Interviewer: The target is a phage tail assembly protein from Mycobacteroides.

Target sequence: MSNTFNLSDMVADADQKYAPVAIDLGGGDVVILRNVLRIKPGPRKEALSLIKQIQSLTESTDEGAEMSEEDLDAVNELQEKILYLAADKPELLNNAVGGDPMIIMEIFNRWMESTQAGEASSSES

Starting nanobody, numbered sequentially: QVQLQESGGGLVQAGGSLRLSCAASGSISSLNQVGWYRQAPGKQRELVAVIVKTASRYADSVKGRFTISRDNAKNTVYLQMDSLRPEDTAVYYCNALDFSDLMPSYWGQGTQVTVSS

Predicted complex (target, then binder):
């Protein structure tokens, strides 16, 4: 059939395009961070709202303007909350990371990079 | 569109210093988070320093030795690396994160730093 499409092929293509990030905690424990489009609609809406809050904290001052340590702490806390909304096992992730802002920022960047791979900018093609 | 180019890597003896530069084409003044990552042979890439506006954070392994800074007039972010150790040997990558709706991330190609004892 020239207009027949295989559903399982379409699903497999989407799964590859929106592949999750796997965080290996050691000892056989793995946490999966879902692509933003694979987070359930309620938590996804919340994650997008938290992203907007990060933008507000960083865009509310001139680029050269001073950013307080409290504002940076708030950015890190928002990043952490977003990761927990994406995670299949947020308690396990929290336990392993312990609120370390450098680890949170590193995981967040990997998650954002992977989230954007399926929606690739023109530079990726 | 933003493109990042690292420079300043090389071979240096332990205790020495290097200054890495990350020059952006386009404007990095609209980018909210700029960081330096490194990847040693056989290890995964790790974040070592980040600047968000004027606030910066450092990995414990480099705190007090590395300084990240930004020069918006030159669209350049720097990593001043002092008191270098052999374990600092890695490819260093510049990364910029734009906090726009899709929060795009931009990477440079990397610059090699080799610290000999």
């Amino acid at each position: 059939m020239s207009n027949t499409f295989n559903l399982s092929d379409m699903v497999a293509d989407a799964d590859q395009k929106y592949a999750p990030v796997a965080i290996d905690l050691g000892g056989g424990d793995v946490v999966i961070l879902r692509n933003v489009l694979r987070i359930k609609p309620g938590p996804r809406k919340e994650a997008l709202s938290l992203i907007k809050q990060i933008q507000s904290l960083t865009e509310s001052t001139d680029e050269g303007a001073e950013m307080s340590e409290e504002d940076l702490d708030a950015v890190n806390e928002l990043q952490e909350k977003i990761l927990y909304l994406a995670a299949d096992k947020p308690e396990l992730l929290n336990n392993a990371v312990g609120g370390d802002p450098m680890i949170i920022m590193e995981i967040f960047n990997r998650w954002m990079e992977s989230t954007q791979a399926g929606e690739a900018s023109s530079s990726e093609s | 569109q933003v493109q990042l180019q690292e420079s300043g890597g090389g071979l240096v003896q332990a205790g020495g210093s290097l200054r890495l530069s990350c020059a952006a084409s386009g404007s990095i003044s609209s980018l909210n988070q700029v960081g330096w990552y490194r990847q040693a042979p056989g290890k995964q890439r790790e974040l070592v320093a980040v600047i968000v506006k004027t606030a910066s954070r450092y990995a414990d392994s480099v705190k007090g030795r590395f300084t990240i800074s930004r020069d918006n007039a030159k669209n350049t972010v720097y990593l001043q690396m002092d008191s270098l150790r052999p374990e600092d040997t890695a490819v260093y990558y510049c990364n910029a994160l734009d906090f726009s709706d899709l929060m795009p991330s931009y990477w440079g190609q990397g610059t090699q730093v080799t610290v000999s004892s």

Designer: Every structure and binding effect here is computed rather than measured.

Interviewer: The starting nanobody is our reference. Its L31 in CDR1 has no lasting contact, while M103 in CDR3 rests against target I51, F108 and M112. Will L31F with M103F let it engage the target more strongly?

Designer: No, about as strongly, by prediction, so the reference stays. F31 finds no partner. F103 keeps target I51 and M112 and trades F108 for V36, W111 and T115, so this largely nonpolar patch seems to accept a ring too.

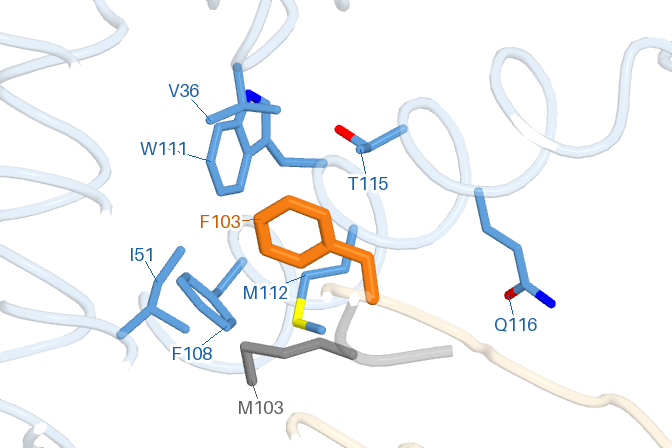
M103F near target I51, W111 and M112, with the old side chain gray, the new one orange and target residues blue. Each close-up shows one of several predicted models, with close polar atoms joined by dashes; some don't hold up in repeat predictions, and the text doesn't count them.

Interviewer: Binder V34 makes no steady contact, and D101 grazes target Q55. Does V34M with D101E compromise binding?

Designer: No, it is predicted to match the reference. M34 stays off the interface. E101 hydrogen-bonds to Q55 through its backbone, which any extra side-chain length may do little to strengthen.

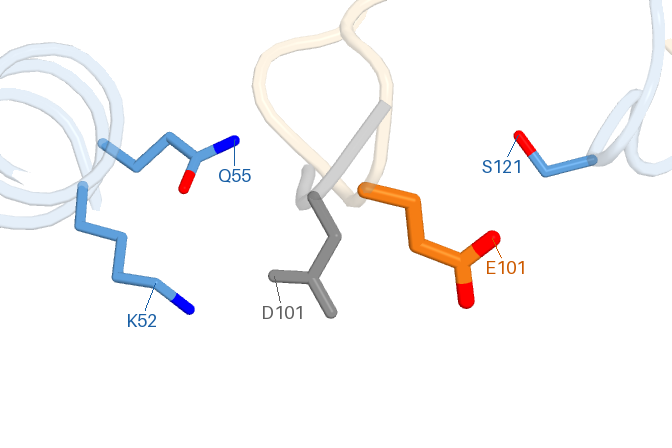
D101E beside target K52 and Q55.

Interviewer: In CDR2, R57 forms salt bridges with target E69 and D73 and leans on L72. Binder L102's backbone bonds to target Q116. Does the R57A, L102I mutant retain less affinity?

Designer: Yes, far less is predicted, and no reliable binding arrangement emerges. Alanine cannot pair with those acids, which is the likelier cause, though L102I could contribute.

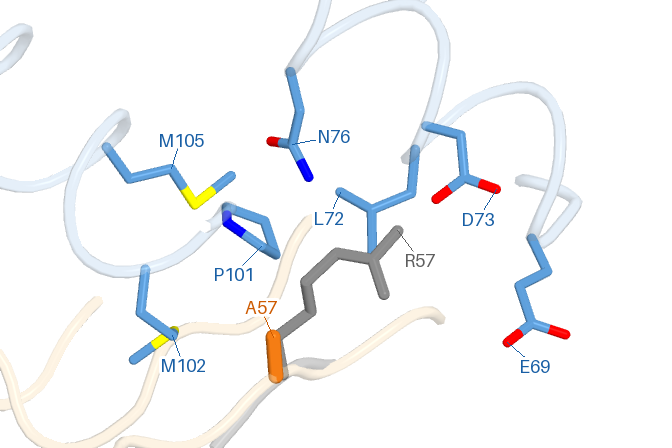
R57A with target E69, L72 and D73.

Interviewer: Binder K53 bonds to target T58's backbone and lies against T58 and M67, while S105 skims Q116. Is K53R with S105H a gain or a loss, in your view?

Designer: Seemingly neither; the prediction is a wash. R53 keeps the packing and bonds instead to the backbone of target E59 and E66. H105 meets target N109, M112 and E113. Either long, positive side chain appears to suit the loop facing position 53.

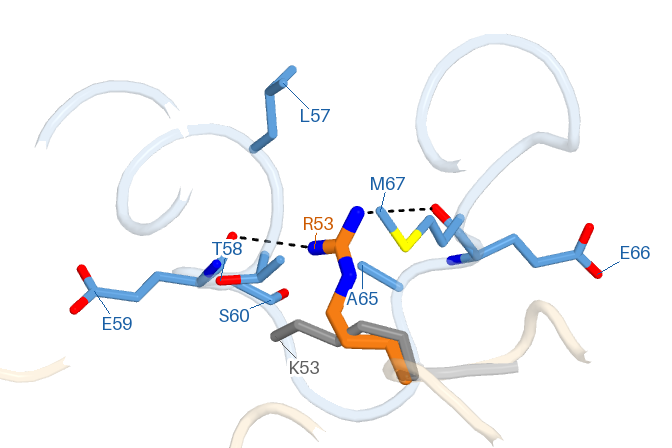
K53R with target T58, E59, E66 and M67.

Interviewer: Binder S30 brushes target E63, A55 sits on M67 and L72, R57 holds its salt bridges, and S100's backbone bonds to Q55. Will S30R, A55F, R57V and S100L together strengthen engagement?

Designer: No, predicted binding is far weaker, with no dependable placement. The charge at 57 is gone again, and phenylalanine may crowd the space alanine fills, but these effects cannot be separated.

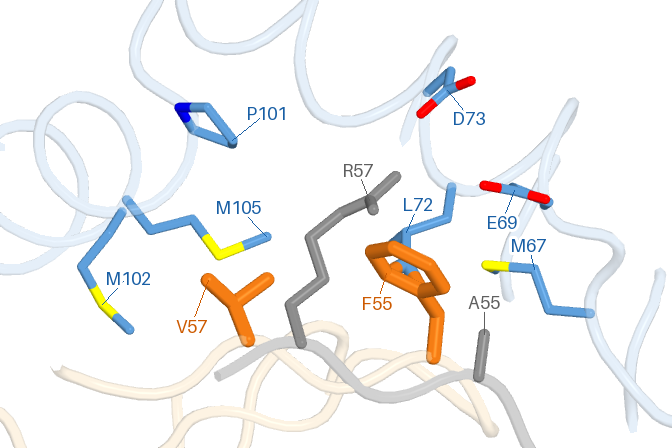
R57V and A55F with target M67, E69, L72 and D73.

Interviewer: Binder S56 lightly touches target E69 and L72. Does S56Y compromise binding when paired with S100G, at that backbone bond to Q55?

Designer: No, the computed result matches the reference. Y56 only grazes L72, and G100 loses the bond, while binder N95 gains one to target N109. The bond at 100 looks dispensable here.

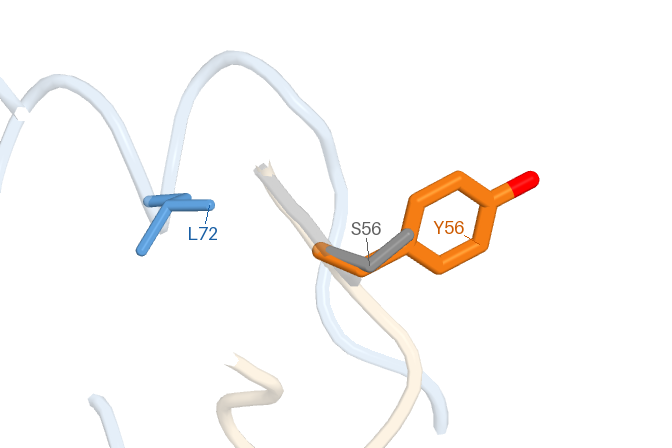
S56Y beside target L72.

Interviewer: Binder V52 nestles against target M67 and L72, and L31 has no regular partner. Does the L31I, V52F mutant retain less affinity?

Designer: Yes, it is predicted to retain less. I31 remains unengaged. F52 additionally reaches target T58, V75 and M105, but binder K53 loses M67 and F99 loses T58. The larger ring may push its neighbours out of place.

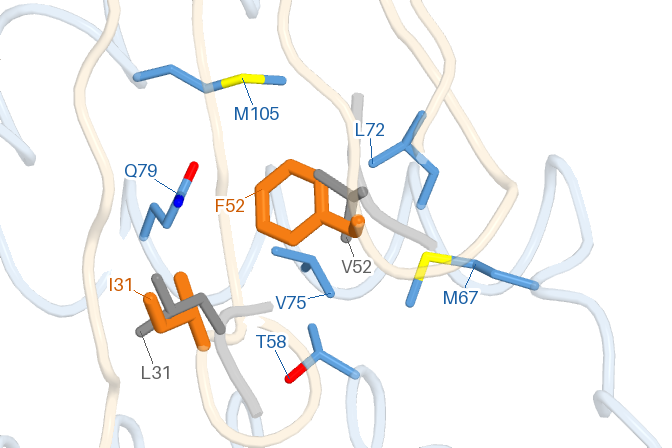
V52F and L31I, with target T58, M67, L72 and V75.

Interviewer: Next come V52N, N95L, F99L and S100R. Binder V52 covers target M67 and L72, N95 skims N109, and F99 lies on I54, Q55 and T58. The backbones of F99 and S100 both bond to Q55. Gain or loss?

Designer: Seemingly a large loss, with no convincing complex predicted. A polar amide against nonpolar residues at 52 and a missing ring at 99 are plausible causes, neither tested alone.

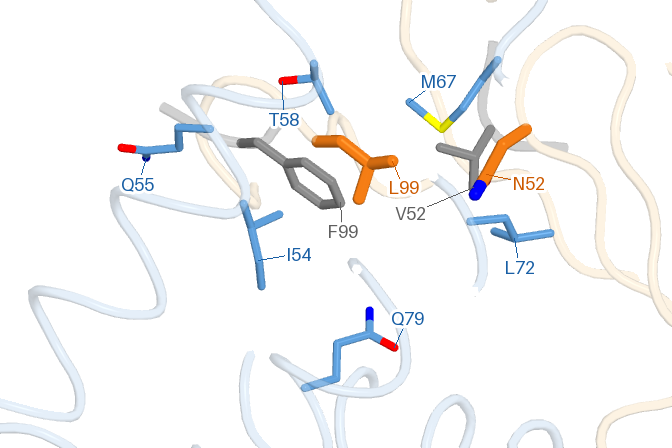
F99L and V52N with target I54, Q55, M67 and L72.

Interviewer: Binder I28 has no persistent contact, and M103 rests on target I51, F108 and M112. Will I28L with M103L engage more strongly?

Designer: No, about as strongly in the model. L28 stays clear, and L103 merely brushes target Q116. Methionine's packing thus seems inessential in this design.

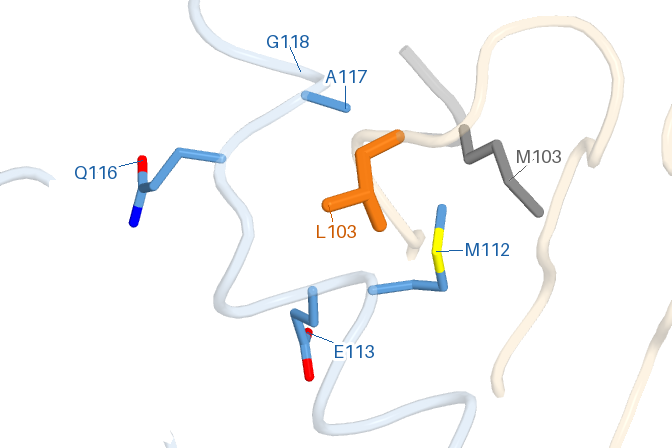
M103L near target M112 and Q116, with the old binder laid onto the new pose.

Interviewer: In CDR3, L102's backbone bonds to target Q116, which P104 just reaches. Does L102E with P104E compromise binding?

Designer: No, it's a predicted improvement, and both mutations enter the reference. E102 has no stable contact, and E104 only skims target M112 and Q116. Elsewhere, binder V52 gains target T58, K53 gains A65, and F99 gains F108 but loses its Q55 bond, while M103 leaves F108. The glutamates' own contacts don't explain the gain; perhaps the loop settles differently.

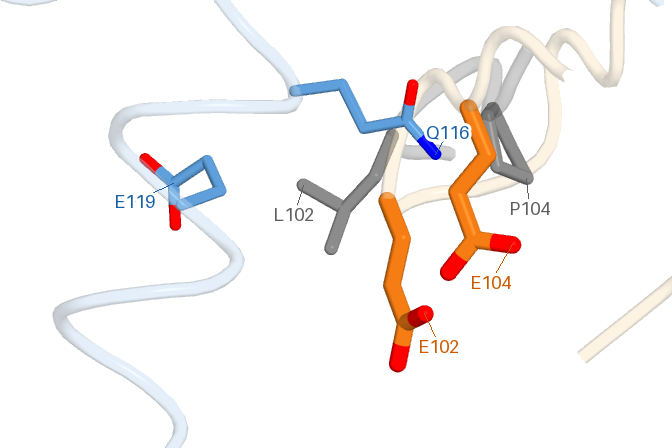
P104E and L102E near target Q116 and E119.

Interviewer: In this reference, V34 is unengaged, S56 grazes target E69 and L72, S100 grazes Q55, and M103 lies against V36, I51, M112 and T115. Does the V34L, S56T, S100T, M103F mutant retain less affinity?

Designer: No, it is predicted to hold more, and all four carry forward. L34 stays uninvolved. The backbones of T56 and T100 bond to target E69 and Q55 respectively, and F103 lies along N109, M112, E113 and Q116. Binder F99 regains its Q55 bond and S105 bonds to target E113, though Q33 loses its bond to Q79. The branched threonines may steady their loops. M103F appeared earlier without benefit, so credit belongs to the combination.

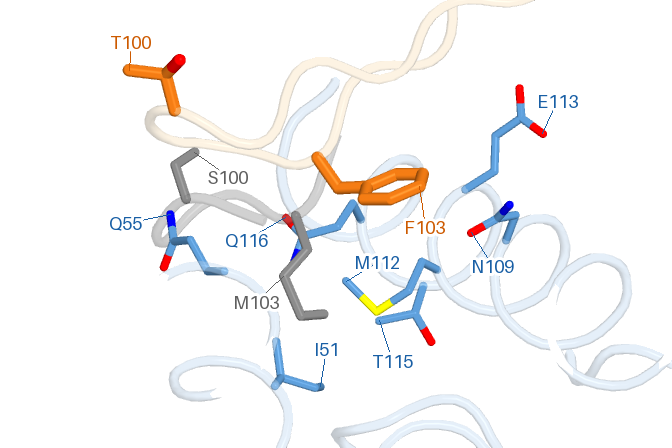
M103F and S100T with target Q55, N109, M112, E113 and Q116.

Interviewer: Binder T54 touches target E66 and bonds to M67's backbone. F99 now sits against I51, Q55 and M112. Is T54V with F99Y a gain or a loss?

Designer: Seemingly a large loss, as computed. Valine lacks threonine's hydroxyl and hardly touches M67. Y99 bonds to target Q79 and shifts from I51 toward I54 and F108, while binder F103 and S105 lose contacts with E113. Both the missing hydroxyl and the added one could be costly.

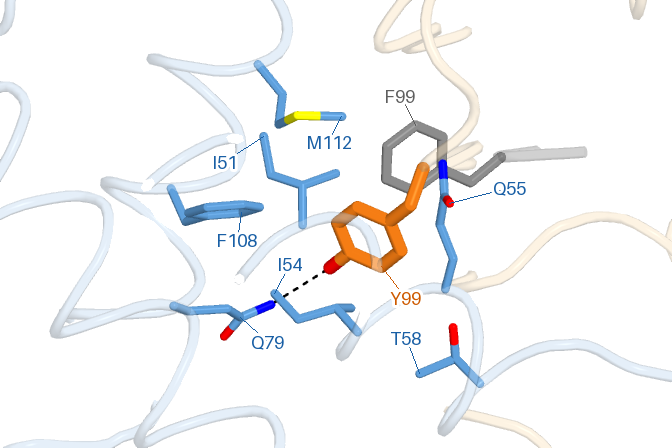
F99Y among target I51, Q55, Q79, F108 and M112.

Interviewer: Binder K53 now bonds to the backbone of target L57 and E59, and R57 supplements its salt bridges with a bond to N76. Will K53R with R57Y engage more strongly?

Designer: No, far less strongly by prediction, and without a trustworthy pose. K53R was tolerated in an earlier design, so suspicion falls on tyrosine, which offers target E69 and D73 no positive charge.

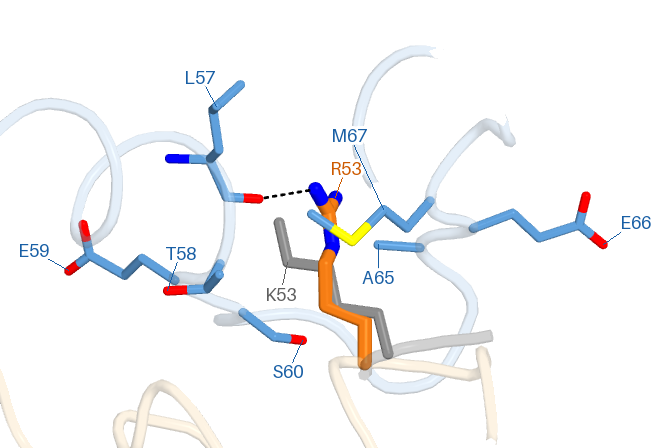
K53R with target L57, T58, E59 and M67.

Interviewer: Binder L31 brushes target S60, Q33 brushes M105 and N109, T56's backbone bonds to E69, and F103 covers the helix around M112. Do L31N, Q33Y, T56K and F103V compromise binding?

Designer: Yes, severely in the prediction, which yields no credible placement. Valine may be too short to replace the ring, or tyrosine too bulky at 33, but the cause is unresolved.

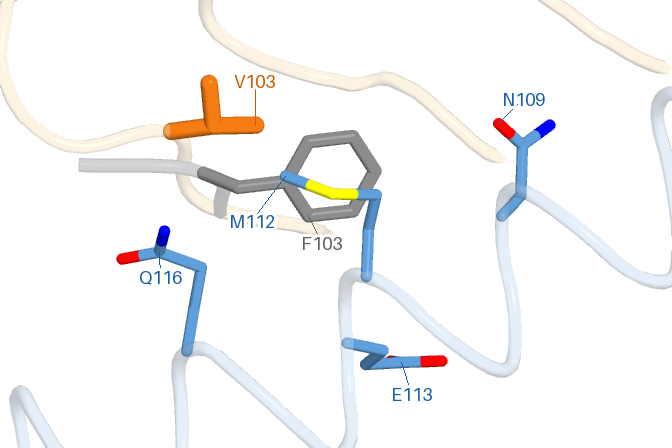
F103V with target N109, M112, E113 and Q116, the mutant laid onto the earlier design's pose.

Interviewer: Binder N32 hydrogen-bonds to target T58, and D101 grazes Q55. F99 and F103 both touch M112. Does the N32V, F99Y, D101M, F103L mutant retain less affinity?

Designer: Yes, far less is expected. V32 still touches T58 but cannot make those bonds. Y99 again reaches target Q79, M101 meets L48 and K52, and L103 sits on I51 and M112. Binder K53 loses its bonds to the target backbone. The new packing apparently cannot repay the weakened grip around T58.

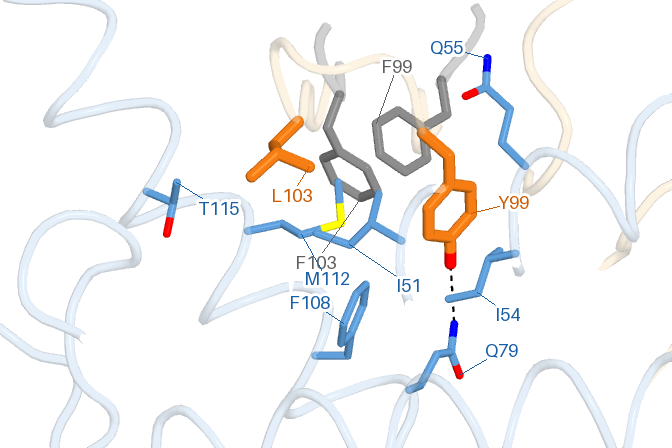
F99Y and F103L with target I51, I54, Q79 and M112.

Interviewer: Binder T56 has its backbone bond to target E69, and L97 skims N109. Is T56A with L97H a gain or a loss?

Designer: Seemingly a loss, by prediction. A56 gives up the bond. H97 presses against N109, but binder F99 loses its packing on target I51, Q55 and M112, suggesting that CDR3 is displaced.

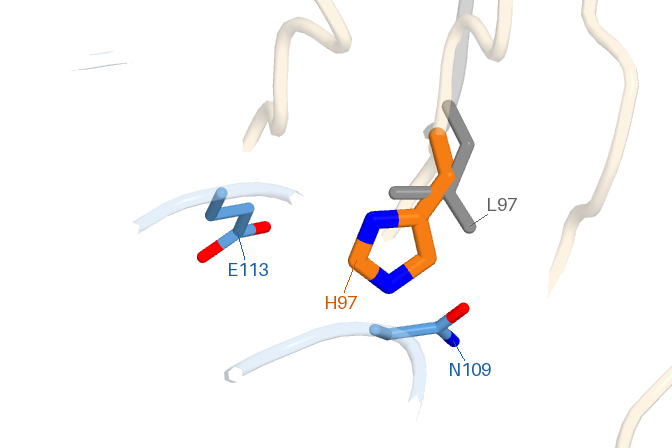
L97H beside target N109 and E113.

Interviewer: Which design is best overall, and what does this target want?

Designer: The best carries V34L, S56T, S100T, L102E, M103F and P104E. Its predicted binding is far better than the start's, with a confidently modelled interface.

Best design: QVQLQESGGGLVQAGGSLRLSCAASGSISSLNQLGWYRQAPGKQRELVAVIVKTATRYADSVKGRFTISRDNAKNTVYLQMDSLRPEDTAVYYCNALDFTDEFESYWGQGTQVTVSS

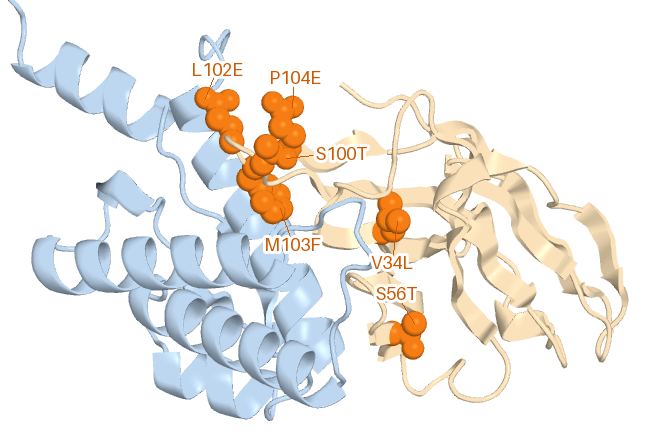
The whole complex, target pale blue and binder pale orange, with side chains that differ from the start as orange spheres.

Designer: The predictions favor arginine at binder position 57, facing target E69 and D73; every mutant replacing it fares far worse, though none changes it alone. They favor compact nonpolar residues at 52 and 55 against target M67 and L72, a long positive side chain at 53, and hydrogen bonding from N32 and T54 to target T58 and M67. Framework L47 and CDR2's V50 cover target M105, though neither is varied.

In CDR3, they favor phenylalanine at 99 against target I51, Q55 and M112. Glutamates at 102 and 104 help as a pair, and phenylalanine at 103 helps in combination with L34, T56 and T100.

They argue against bulk or polarity at 52, tyrosine or leucine at 99, and removing the hydrogen-bonding groups at 32 and 54. Extra contacts are a poor trade when they dislodge K53 or F99.